# Binder design notes: large ribosomal subunit protein eL30 (candidate division MSBL1)

Target, eL30: MDVNEELRETESSGKIVLGSNETLDATRSGESKLTIISTTCPGDVEEDIRKYSGREKVPLYYYPGGGKELGLALGKPFLVSTMAIIDTGDSNIRELGDVLDEDQLE
Starting binder: GIEDVYNSLDPVEKELFDLVIDQFIQLAKVQPDFSEETVEEGIKFFKENVGDFLPEQREAMKSLADKLLDNLSVVYDYIMSQQ

Modelled complex:
Amino acid sequence: MDVNEELRETESSGKIVLGSNETLDATRSGESKLTIISTTCPGDVEEDIRKYSGREKVPLYYYPGGGKELGLALGKPFLVSTMAIIDTGDSNIRELGDVLDEDQLE
Amino acid sequence: GIEDVYNSLDPVEKELFDLVIDQFIQLAKVQPDFSEETVEEGIKFFKENVGDFLPEQREAMKSLADKLLDNLSVVYDYIMSQQ
């Protein structure tokens, strides 16, 4: 699976939100179908995402690059430390995620 | 010019400037419709999403975003000069 291609397909045919504020909101509400965390996501934001994803059973995916790489993959002029997928559209992106249980939260 | 903007920044703002401007420079190389509006949108996103930065950088990112927006055309010209 080409993750970057599936991300672009999701943006085109589905719906995504980008950045810490909207990602936390979507994960906390359970609206997110998959929440994606980059390697450079700050620890306090990651901790909150993991808490909400565990509570709401939102799947998580750890993107293998930093926010700079994720932003560039989406063609955005900004770092994307974390993002959420609201509607997968025509993509297969949901295949990436795993749901954490409470024992895995830190 | 851009030197005056950069020299007005504190050390944390300078580190963030380097990070943010490099992102714009890289995008400008590959996006044919890159424009001053692209830079403006990116800076506003950073200001709205300071949580994407380390806790100790967040106030500096807000301050930097305002300075970049106040000097948008100078910033844009600099980015394009790096092409």
């Amino acid at each position: 699976m080409d993750v970057n291609e599936e991300l672009r397909e999701t943006e085109s045919s589905g719906k995504i939100v980008l950045g810490s504020n909207e990602t936390l909101d979507a994960t906390r509400s359970g609206e997110s179908k998959l929440t994606i965390i980059s390697t450079t996501c700050p620890g306090d934001v990651e901790e909150d995402i993991r808490k909400y994803s565990g509570r709401e059973k939102v799947p998580l995916y750890y993107y293998p690059g930093g926010g700079k790489e994720l932003g560039l993959a989406l063609g955005k002029p900004f770092l994307v430390s974390t993002m959420a997928i609201i509607d997968t559209g025509d993509s297969n992106i949901r295949e990436l995620g795993d749901v954490l249980d409470e024992d895995q939260l830190e | 010019g851009i030197e005056d903007v950069y020299n007005s920044l504190d050390p944390v703002e300078k580190e963030l400037f380097d990070l943010v401007i490099d992102q714009f420079i890289q995008l400008a190389k590959v996006q044919p419709d890159f424009s001053e509006e692209t830079v403006e949108e990116g800076i506003k996103f950073f200001k709205e999403n300071v949580g994407d930065f380390l806790p100790e950088q967040r106030e500096a990112m807000k301050s930097l975003a305002d300075k970049l927006l106040d000097n948008l055309s100078v910033v844009y010209d600099y980015i394009m000069s790096q092409q």

The structures and binding effects on this page come from computation alone; nothing here has been measured.

## Gln26→Glu, Glu41→Ala, Phe46→His

Gln26, on the binder's second helix, rests against target Leu72. On the third helix, Phe46 lies against target Phe78 and Leu79, while Glu41 has no steady target contact.

Together, Gln26→Glu, Glu41→Ala and Phe46→His are predicted to make binding much stronger. Glu26 keeps its contact with Leu72 and adds a salt bridge to target Lys68. His46 still covers Phe78 and Leu79, and its side chain now hydrogen-bonds to the backbone of Leu79. Binder Gln31 also gains a side-chain hydrogen bond to the backbone of Gly75. A likely reason is that the new side chains add polar contacts without giving up the greasy ones, though the three changes are not separated. All three carry forward.

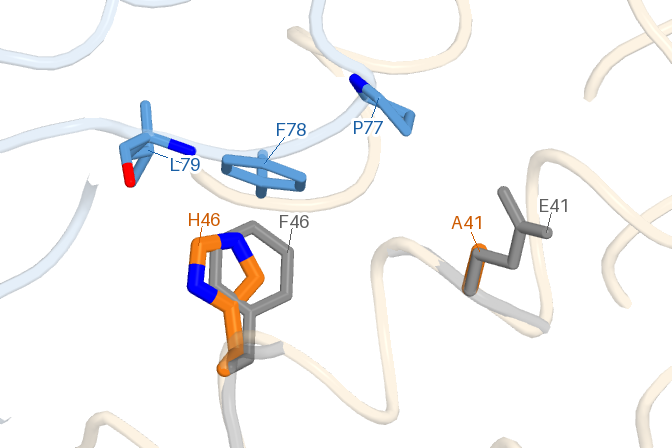
Phe46→His and Glu41→Ala near target Pro77, Phe78 and Leu79, with the old side chains in gray, the new ones in orange and the target's residues in blue. Each close-up shows one of several predicted models, with close polar atoms joined by dashes; the text follows the consensus of the predictions, so the two can differ.

## Phe17→His, Gly51→Asp

Phe17, on the second helix, has no steady contact with the target. Gly51, in the loop after the third helix, only grazes target Ser20, Pro42 and Val45.

Consider Phe17→His with Gly51→Asp. Relative to the best design so far, the predicted affinity of this binder for the target is raised. His17 still touches nothing on the target. Asp51 hydrogen-bonds to Ser20 through its backbone, and the side chain of neighbouring Asp52 picks up a bond to Ser20 as well. In exchange, Phe45 and Asn49 lose their packing against Gly19, and Asn49 loses a hydrogen bond to the backbone of Asn21. The loop may simply settle better around Ser20, but since Asp51 bonds through its backbone, its charge cannot be given the credit. Both changes carry forward.

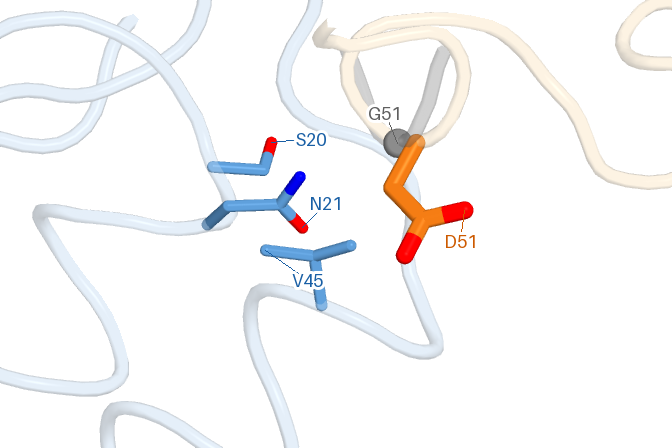
Gly51→Asp beside target Ser20, Asn21 and Val45.

## Thr38→Trp, Phe45→Leu, Arg58→Lys

Thr38 and Phe45 are both on the third helix: the first sits against target Pro77, the second against Leu18 and Phe78. Arg58, on the fourth helix, forms a salt bridge with target Asp44.

The binder with Thr38→Trp, Phe45→Leu and Arg58→Lys is predicted to be a much weaker hit than the best design so far. The model finds no binding arrangement it trusts, so there are no new contacts to read. One possible contributor is Leu45, which is smaller than Phe and lacks its flat aromatic face, but the three changes cannot be told apart. None is kept.

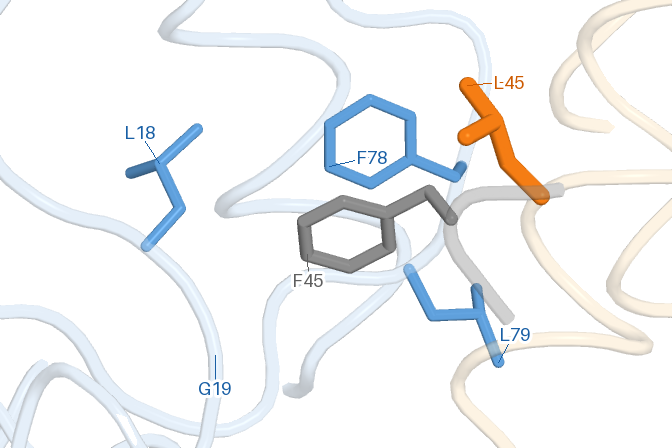
Phe45→Leu near target Leu18, Gly19, Phe78 and Leu79.

## Glu48→Met, Arg58→Lys

Glu48, near the end of the third helix, hydrogen-bonds to target Asn21 through its backbone. Arg58 holds its salt bridge with Asp44.

Glu48→Met plus Arg58→Lys is predicted to make binding much weaker. Neither new residue keeps a steady target contact. Asp52 also loses its backbone hydrogen bond to Ser81 and its packing there, while Gln23 gains a side-chain bond to the backbone of Leu79. Lys has the same charge as Arg but not its broad, flat head group, which may be why the link to Asp44 is lost. The best design so far stays unchanged.

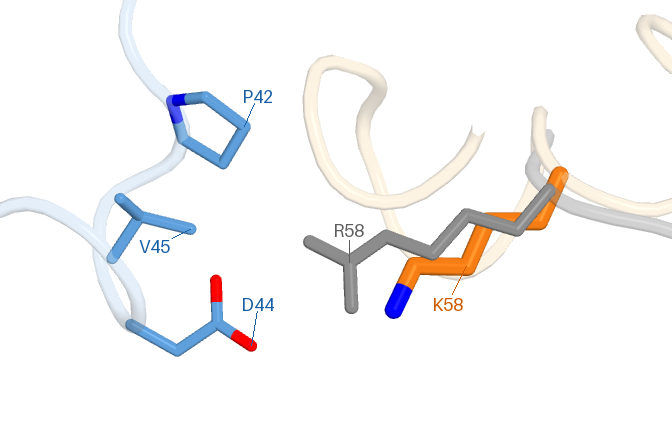
Arg58→Lys near target Pro42, Asp44 and Val45.

## Asp52→Asn, Phe53→Leu, Arg58→His

Asp52, in the loop, is bonded to target Ser20 through both backbone and side chain, and meets Ser81 as well. Next to it, Phe53 packs against Leu79. Arg58 pairs with Asp44.

Consider Asp52→Asn, Phe53→Leu and Arg58→His. Relative to the best design so far, the predicted affinity of this binder for the target is strongly lowered. The modelled complex is too uncertain to give contacts. All three changes weaken a feature in use: Asn has no charge, Leu is smaller than Phe, and His is less dependably positive than Arg. Which of them matters most is not resolved, and all are dropped.

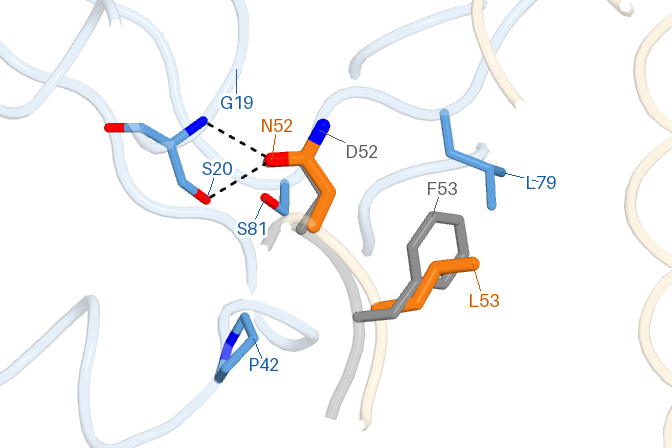
Asp52→Asn and Phe53→Leu around target Gly19, Ser20, Pro42, Leu79 and Ser81.

## Phe24→Asp, Glu26→Tyr, Gln31→Asn

Phe24, on the second helix, covers target Pro77. Glu26 currently rests on Leu72, without the earlier salt bridge. Gln31, in the loop that follows, hydrogen-bonds to the backbone of Gly75 through its side chain.

The binder with Phe24→Asp, Glu26→Tyr and Gln31→Asn is predicted to be a weaker hit than the best design so far. Asp24 hardly reaches Pro77, and Asn31 has no steady contact, while Tyr26 still sits on Leu72. Elsewhere, Asp22 loses its salt bridge with Lys68, and Gln23 and Phe53 lose their packing on Leu79. A small charged side chain is probably a poor partner for the greasy surface of Pro77. None of the three is carried forward.

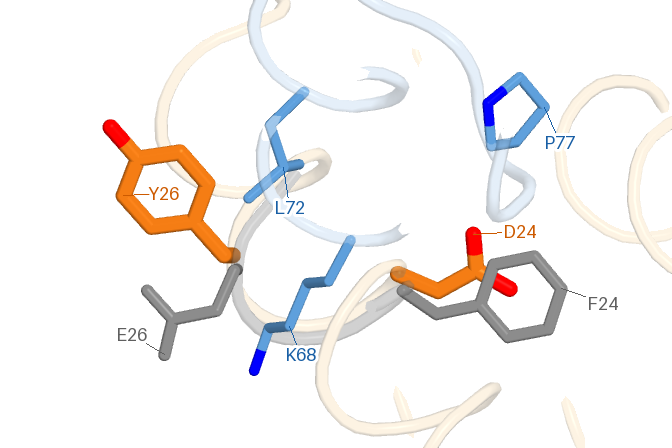
Glu26→Tyr and Phe24→Asp near target Lys68, Leu72 and Pro77.

## Gln23→Ala, Phe53→Leu

Gln23, in the middle of the second helix, touches target Lys68, Leu72, Phe78 and Leu79, and its side chain hydrogen-bonds to the backbone of Lys76 and Phe78. Phe53 packs against Leu79.

Gln23→Ala with Phe53→Leu is predicted to make binding much weaker. No reliable binding arrangement emerges. Ala is too short to replace Gln's contacts and has no polar group to hydrogen-bond with, which likely contributes, although Phe53 changes too. Both changes are set aside.

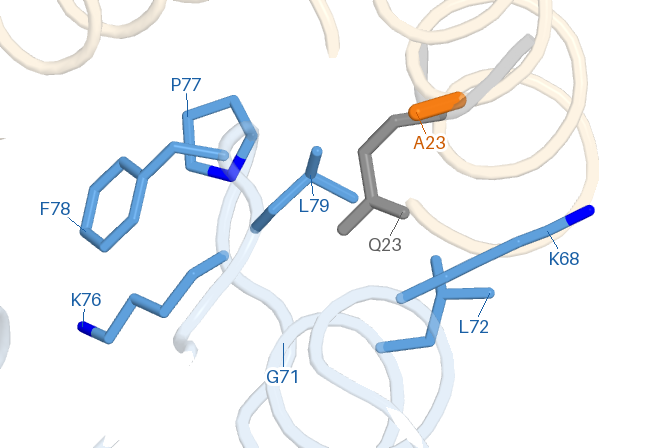
Gln23→Ala, laid onto the earlier design's pose, with target Lys68, Gly71, Leu72, Lys76, Pro77, Phe78 and Leu79.

## Glu48→Trp, Asp51→Arg, Arg58→Leu

Glu48 and Asp51 each hydrogen-bond through their backbone, to target Asn21 and Ser20 respectively. Arg58 forms the salt bridge with Asp44.

Consider Glu48→Trp, Asp51→Arg and Arg58→Leu. Relative to the best design so far, the predicted affinity of this binder for the target is strongly lowered. Yet Trp48 keeps the backbone bond to Asn21, and Arg51 forms salt bridges with Asp44 and Asp48 and packs against Val45. Phe45 and Asn49 also regain contact with Gly19, and Asn49 bonds to the backbone of Ser20. Only Leu58, uncharged, is left without a steady contact. These contacts do not explain the size of the drop. The best design so far stands.

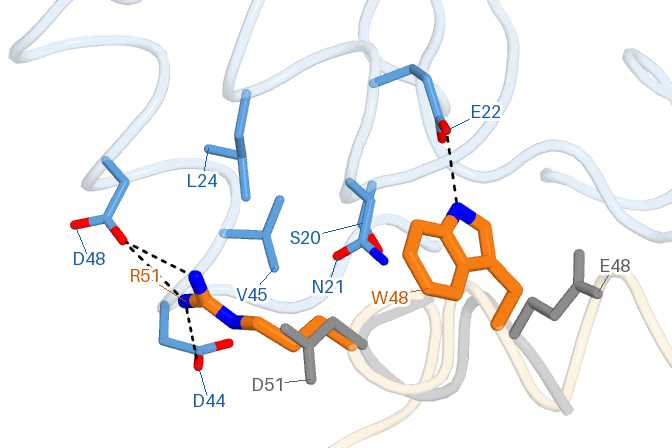
Asp51→Arg and Glu48→Trp near target Ser20, Asn21, Glu22, Leu24, Asp44, Val45 and Asp48.

## Leu19→Met, Gln23→Thr, Asn49→Ser

Leu19, on the second helix, packs against target Leu79. Gln23 makes its usual contacts and two hydrogen bonds. Asn49, in the loop, lightly touches Leu18, Gly19, Ser20 and Asn21.

The binder with Leu19→Met, Gln23→Thr and Asn49→Ser is predicted to be a much weaker hit than the best design so far. All three new residues make only faint contact, and Glu48 loses its backbone bond to Asn21. Thr is polar like Gln but shorter, which probably explains why both of residue 23's hydrogen bonds disappear. None of these changes is kept.

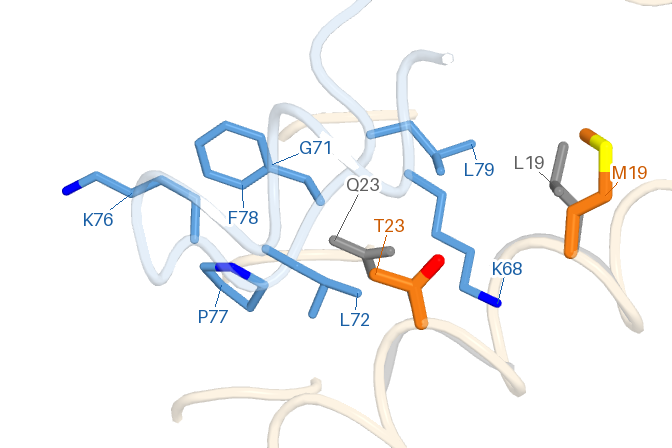
Gln23→Thr and Leu19→Met near target Lys68, Gly71, Leu72, Lys76, Pro77, Phe78 and Leu79.

## Gln23→Glu, Asn49→Ala, Asp51→Ser

Gln23 again contributes packing and two side-chain hydrogen bonds. Asn49 brushes the stretch from Leu18 to Asn21, and Asp51 bonds to Ser20 through its backbone.

Gln23→Glu, Asn49→Ala and Asp51→Ser are together predicted to make binding much weaker. The model does not commit to a binding arrangement. Glu is nearly the same size as Gln but carries a charge in place of a neutral amide, so size alone may not be enough at position 23; the other two changes blur that reading. The design reverts.

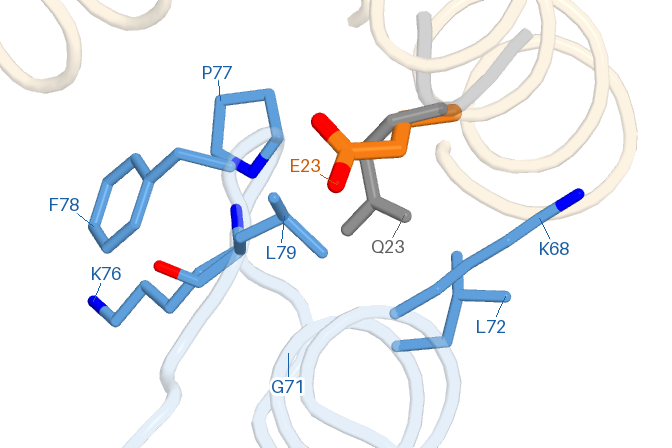
Gln23→Glu near target Lys68, Gly71, Leu72, Lys76, Pro77, Phe78 and Leu79.

## Phe24→Leu, Val50→Pro, Ile79→Val

Phe24 covers target Pro77. Val50, in the loop, and Ile79, on the fourth helix, have no steady target contact.

Consider Phe24→Leu, Val50→Pro and Ile79→Val. Relative to the best design so far, the predicted affinity of this binder for the target is raised. Leu24 still covers Pro77, and binder Leu54 now packs against Pro42. Against that, Leu19 loses its contact with Leu79, Glu48 its backbone bond to Asn21, and Asp52 its packing on Ser81. The contacts alone do not account for the gain; proline may help by stiffening the loop. All three changes carry forward.

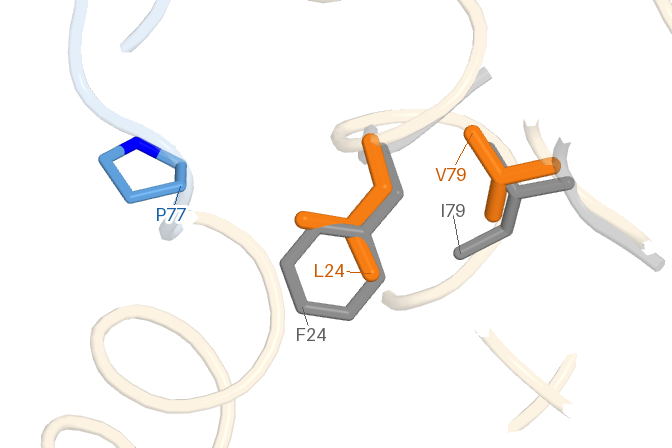
Phe24→Leu and Ile79→Val, with target Pro77.

## Glu48→Ala, Leu54→His

Glu48 now only grazes target Asn21. Leu54, in the loop, packs against Pro42.

The binder with Glu48→Ala and Leu54→His is predicted to be a comparable hit to the best design so far. Ala48 grazes Asn21 just as Glu did, and His54 still packs against Pro42. Contacts that survive the swap fit an unchanged result. Neither change is adopted.

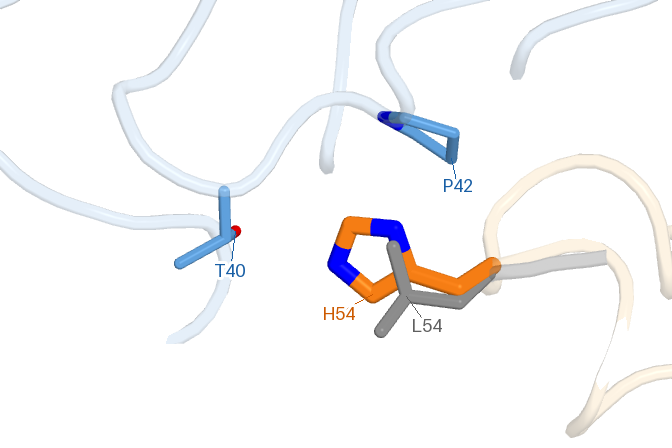
Leu54→His near target Thr40 and Pro42.

## Phe45→Glu, His46→Tyr, Asn49→Glu

Phe45 packs against target Leu18 and Phe78. His46 covers Phe78 and Leu79 and bonds to the backbone of Leu79. Asn49 has slight contact with Asn21.

Phe45→Glu, His46→Tyr and Asn49→Glu are together predicted to make binding much weaker. Tyr46 reproduces every contact of His46. Glu45 keeps Phe78 but loses Leu18, and Glu49 has no steady contact. Asp51 gains a side-chain bond to Asn21, and Asp52 packs on Ser81 again. Placing a charge against greasy Leu18 and Phe78 is a plausible cause. The changes are discarded.

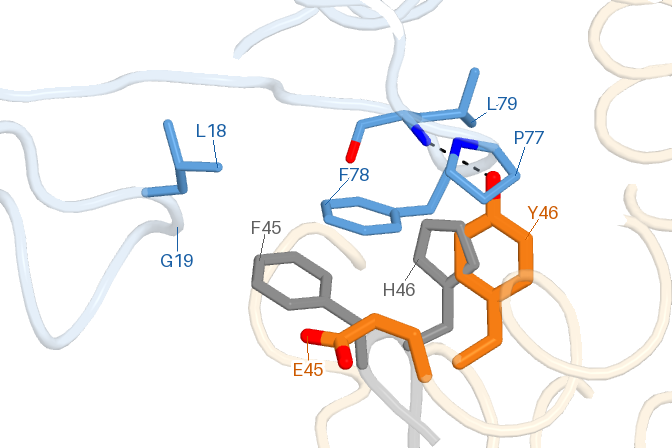
His46→Tyr and Phe45→Glu near target Leu18, Gly19, Pro77, Phe78 and Leu79.

## Gln23→Met, Thr38→Ala, Asn49→Ala

Gln23 packs on target Leu72, Phe78 and Leu79 and keeps its two hydrogen bonds. Thr38 sits against Pro77, and Asn49 grazes Asn21.

Consider Gln23→Met, Thr38→Ala and Asn49→Ala. Relative to the best design so far, the predicted affinity of this binder for the target is strongly lowered. Met23 actually touches more residues, adding Lys68, Gly71 and Pro77, but both hydrogen bonds are gone. Ala38 barely meets Pro77, Ala49 has no steady contact, and Asp52 packs on Ser81. Met's lack of a hydrogen-bonding amide probably outweighs its extra packing. The best design so far is unchanged.

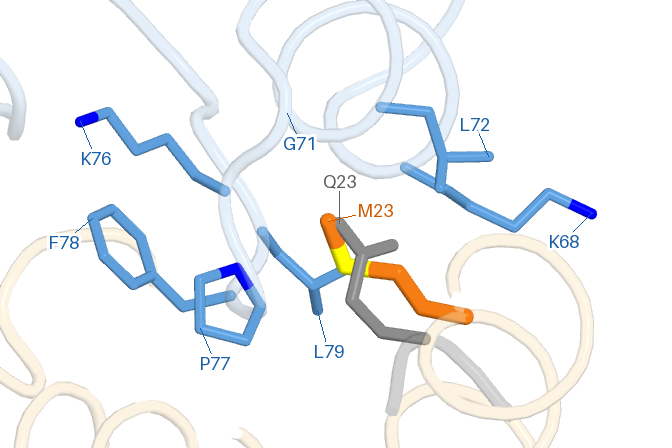
Gln23→Met, made alongside Thr38→Ala and Asn49→Ala, near target Lys68, Gly71, Leu72, Lys76, Pro77, Phe78 and Leu79.

## Gln23→Met, Asp52→Pro

Gln23 has the same role as before. The side chain of Asp52 hydrogen-bonds to target Ser20 and Ser81.

The binder with Gln23→Met and Asp52→Pro is predicted to be a much weaker hit than the best design so far. Met23 again packs widely without hydrogen bonds, and Pro52 packs on Leu79 and Ser81 but bonds to neither serine. Leu19 regains Leu79, Asp51 switches from a backbone to side-chain bonds with Ser20, and Leu54 loses Pro42. Both changes trade polar groups for greasy ones, a likely cost here. Neither is kept.

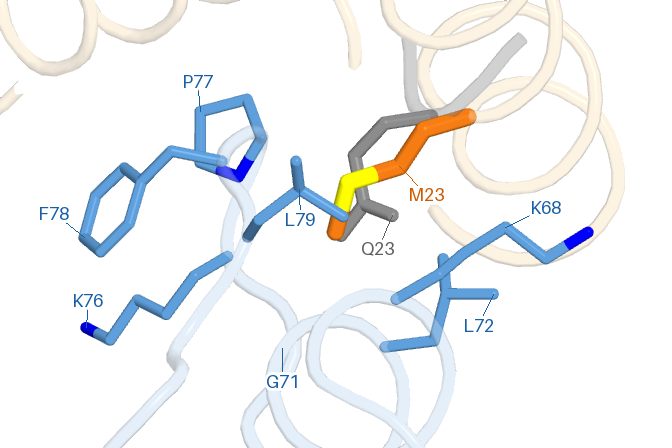
Gln23→Met, made alongside Asp52→Pro, near target Lys68, Gly71, Leu72, Lys76, Pro77, Phe78 and Leu79.

## Glu48→His, Phe53→Glu, Arg58→Lys

Glu48 grazes target Asn21, Phe53 packs against Leu79, and Arg58 pairs with Asp44.

Glu48→His, Phe53→Glu and Arg58→Lys are together predicted to make binding much weaker. His48 and Lys58 have no steady contact. Glu53 leaves Leu79 and only brushes Pro42, which Leu54 no longer covers. A charged side chain is likely a poor substitute for Phe beside Leu79, though the lost salt bridge may matter as much. The changes are dropped.

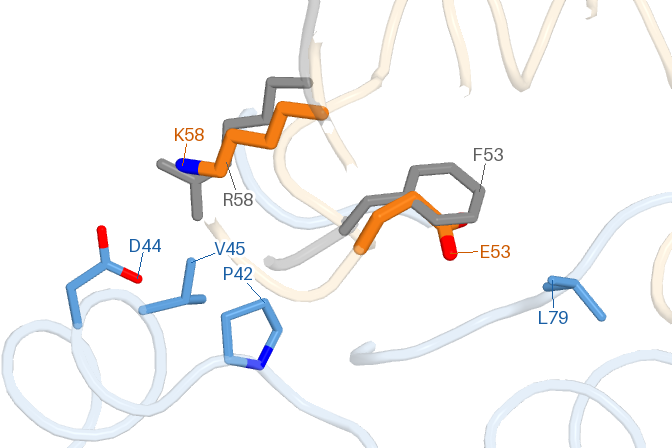
Phe53→Glu and Arg58→Lys near target Pro42, Asp44, Val45 and Leu79.

## Glu26→Arg, Thr38→Trp, Gly42→Ser

Glu26 rests on target Leu72 and Thr38 on Pro77. Gly42, on the third helix, lightly touches Pro77 and Phe78.

Consider Glu26→Arg, Thr38→Trp and Gly42→Ser. Relative to the best design so far, the predicted affinity of this binder for the target is neither raised nor lowered. Arg26 still packs on Leu72 but brings a like charge close to Lys68. Trp38 stays on Pro77, and Ser42 packs there too, with a side-chain bond to its backbone. Phe45 and Asn49 regain Gly19, and Glu48 its backbone bond to Asn21, while Gln31 loses Gly75 and Phe53 loses Leu79. Gains and losses may roughly cancel. None of the three is adopted.

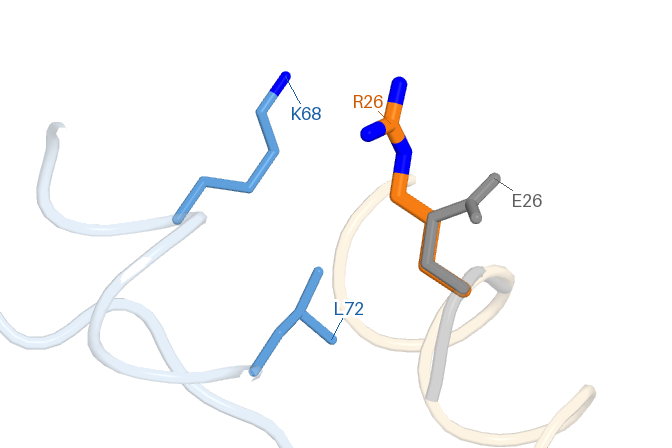
Glu26→Arg near target Lys68 and Leu72.

## The best design

The overall best is the design that took up Phe24→Leu, Val50→Pro and Ile79→Val on top of the two earlier sets of accepted changes. It is predicted to bind far more strongly than the starting binder.

Final binder: GIEDVYNSLDPVEKELHDLVIDQLIELAKVQPDFSEETVEAGIKFHKENPDDFLPEQREAMKSLADKLLDNLSVVYDYVMSQQ

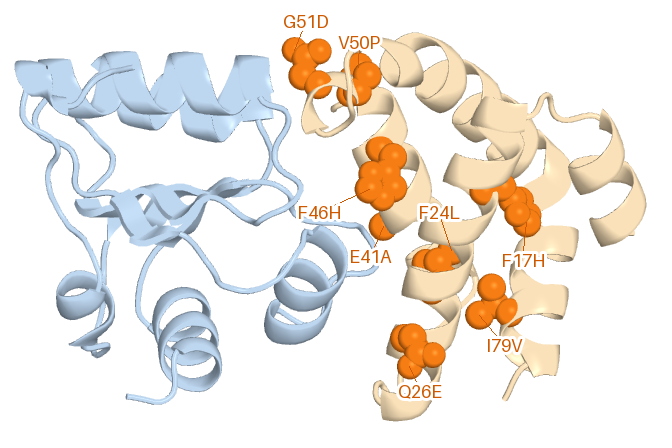
The whole final complex, with the target in pale blue, the binder in pale orange and the side chains that differ from the start as orange spheres.

## What this target wants from a binder

The predictions favor a greasy core edged with well-placed polar groups. Most changes were made in groups, so these lessons are leanings, not proofs.

Position 23 gives the most consistent signal. It faces Leu72, Phe78 and Leu79 and favors Gln, which both packs and hydrogen-bonds to the target's backbone. Ala, Thr, Glu and Met all appear only in much weaker candidates, though always with other changes.

At position 58, keep Arg opposite Asp44: Lys, His and Leu all coincide with large predicted losses, never in isolation. Asp52 suits the serines at 20 and 81, and neither Asn nor Pro does well in the sets tested.

Positions 45 and 53 favor Phe, against Leu18 and Phe78 and against Leu79 respectively. Avoid Glu at either, and be wary of the smaller Leu. Position 24 needs a greasy side chain over Pro77; Phe and Leu both serve, while Asp loses the contact. At 46, His packs and hydrogen-bonds, and Tyr makes the same contacts, though only within a losing set.

Other positions look more forgiving. Residue 26 reaches Leu72 as Gln, Glu, Tyr or Arg, and Asp22 can supply the salt bridge to Lys68. Trp38 and His54 each appear in a candidate predicted to match the best. At 48, Ala does too, so Glu's side chain seems dispensable there.

Finally, more contact is not always better: Met23 and Arg51 both add contacts in candidates predicted to bind much more weakly.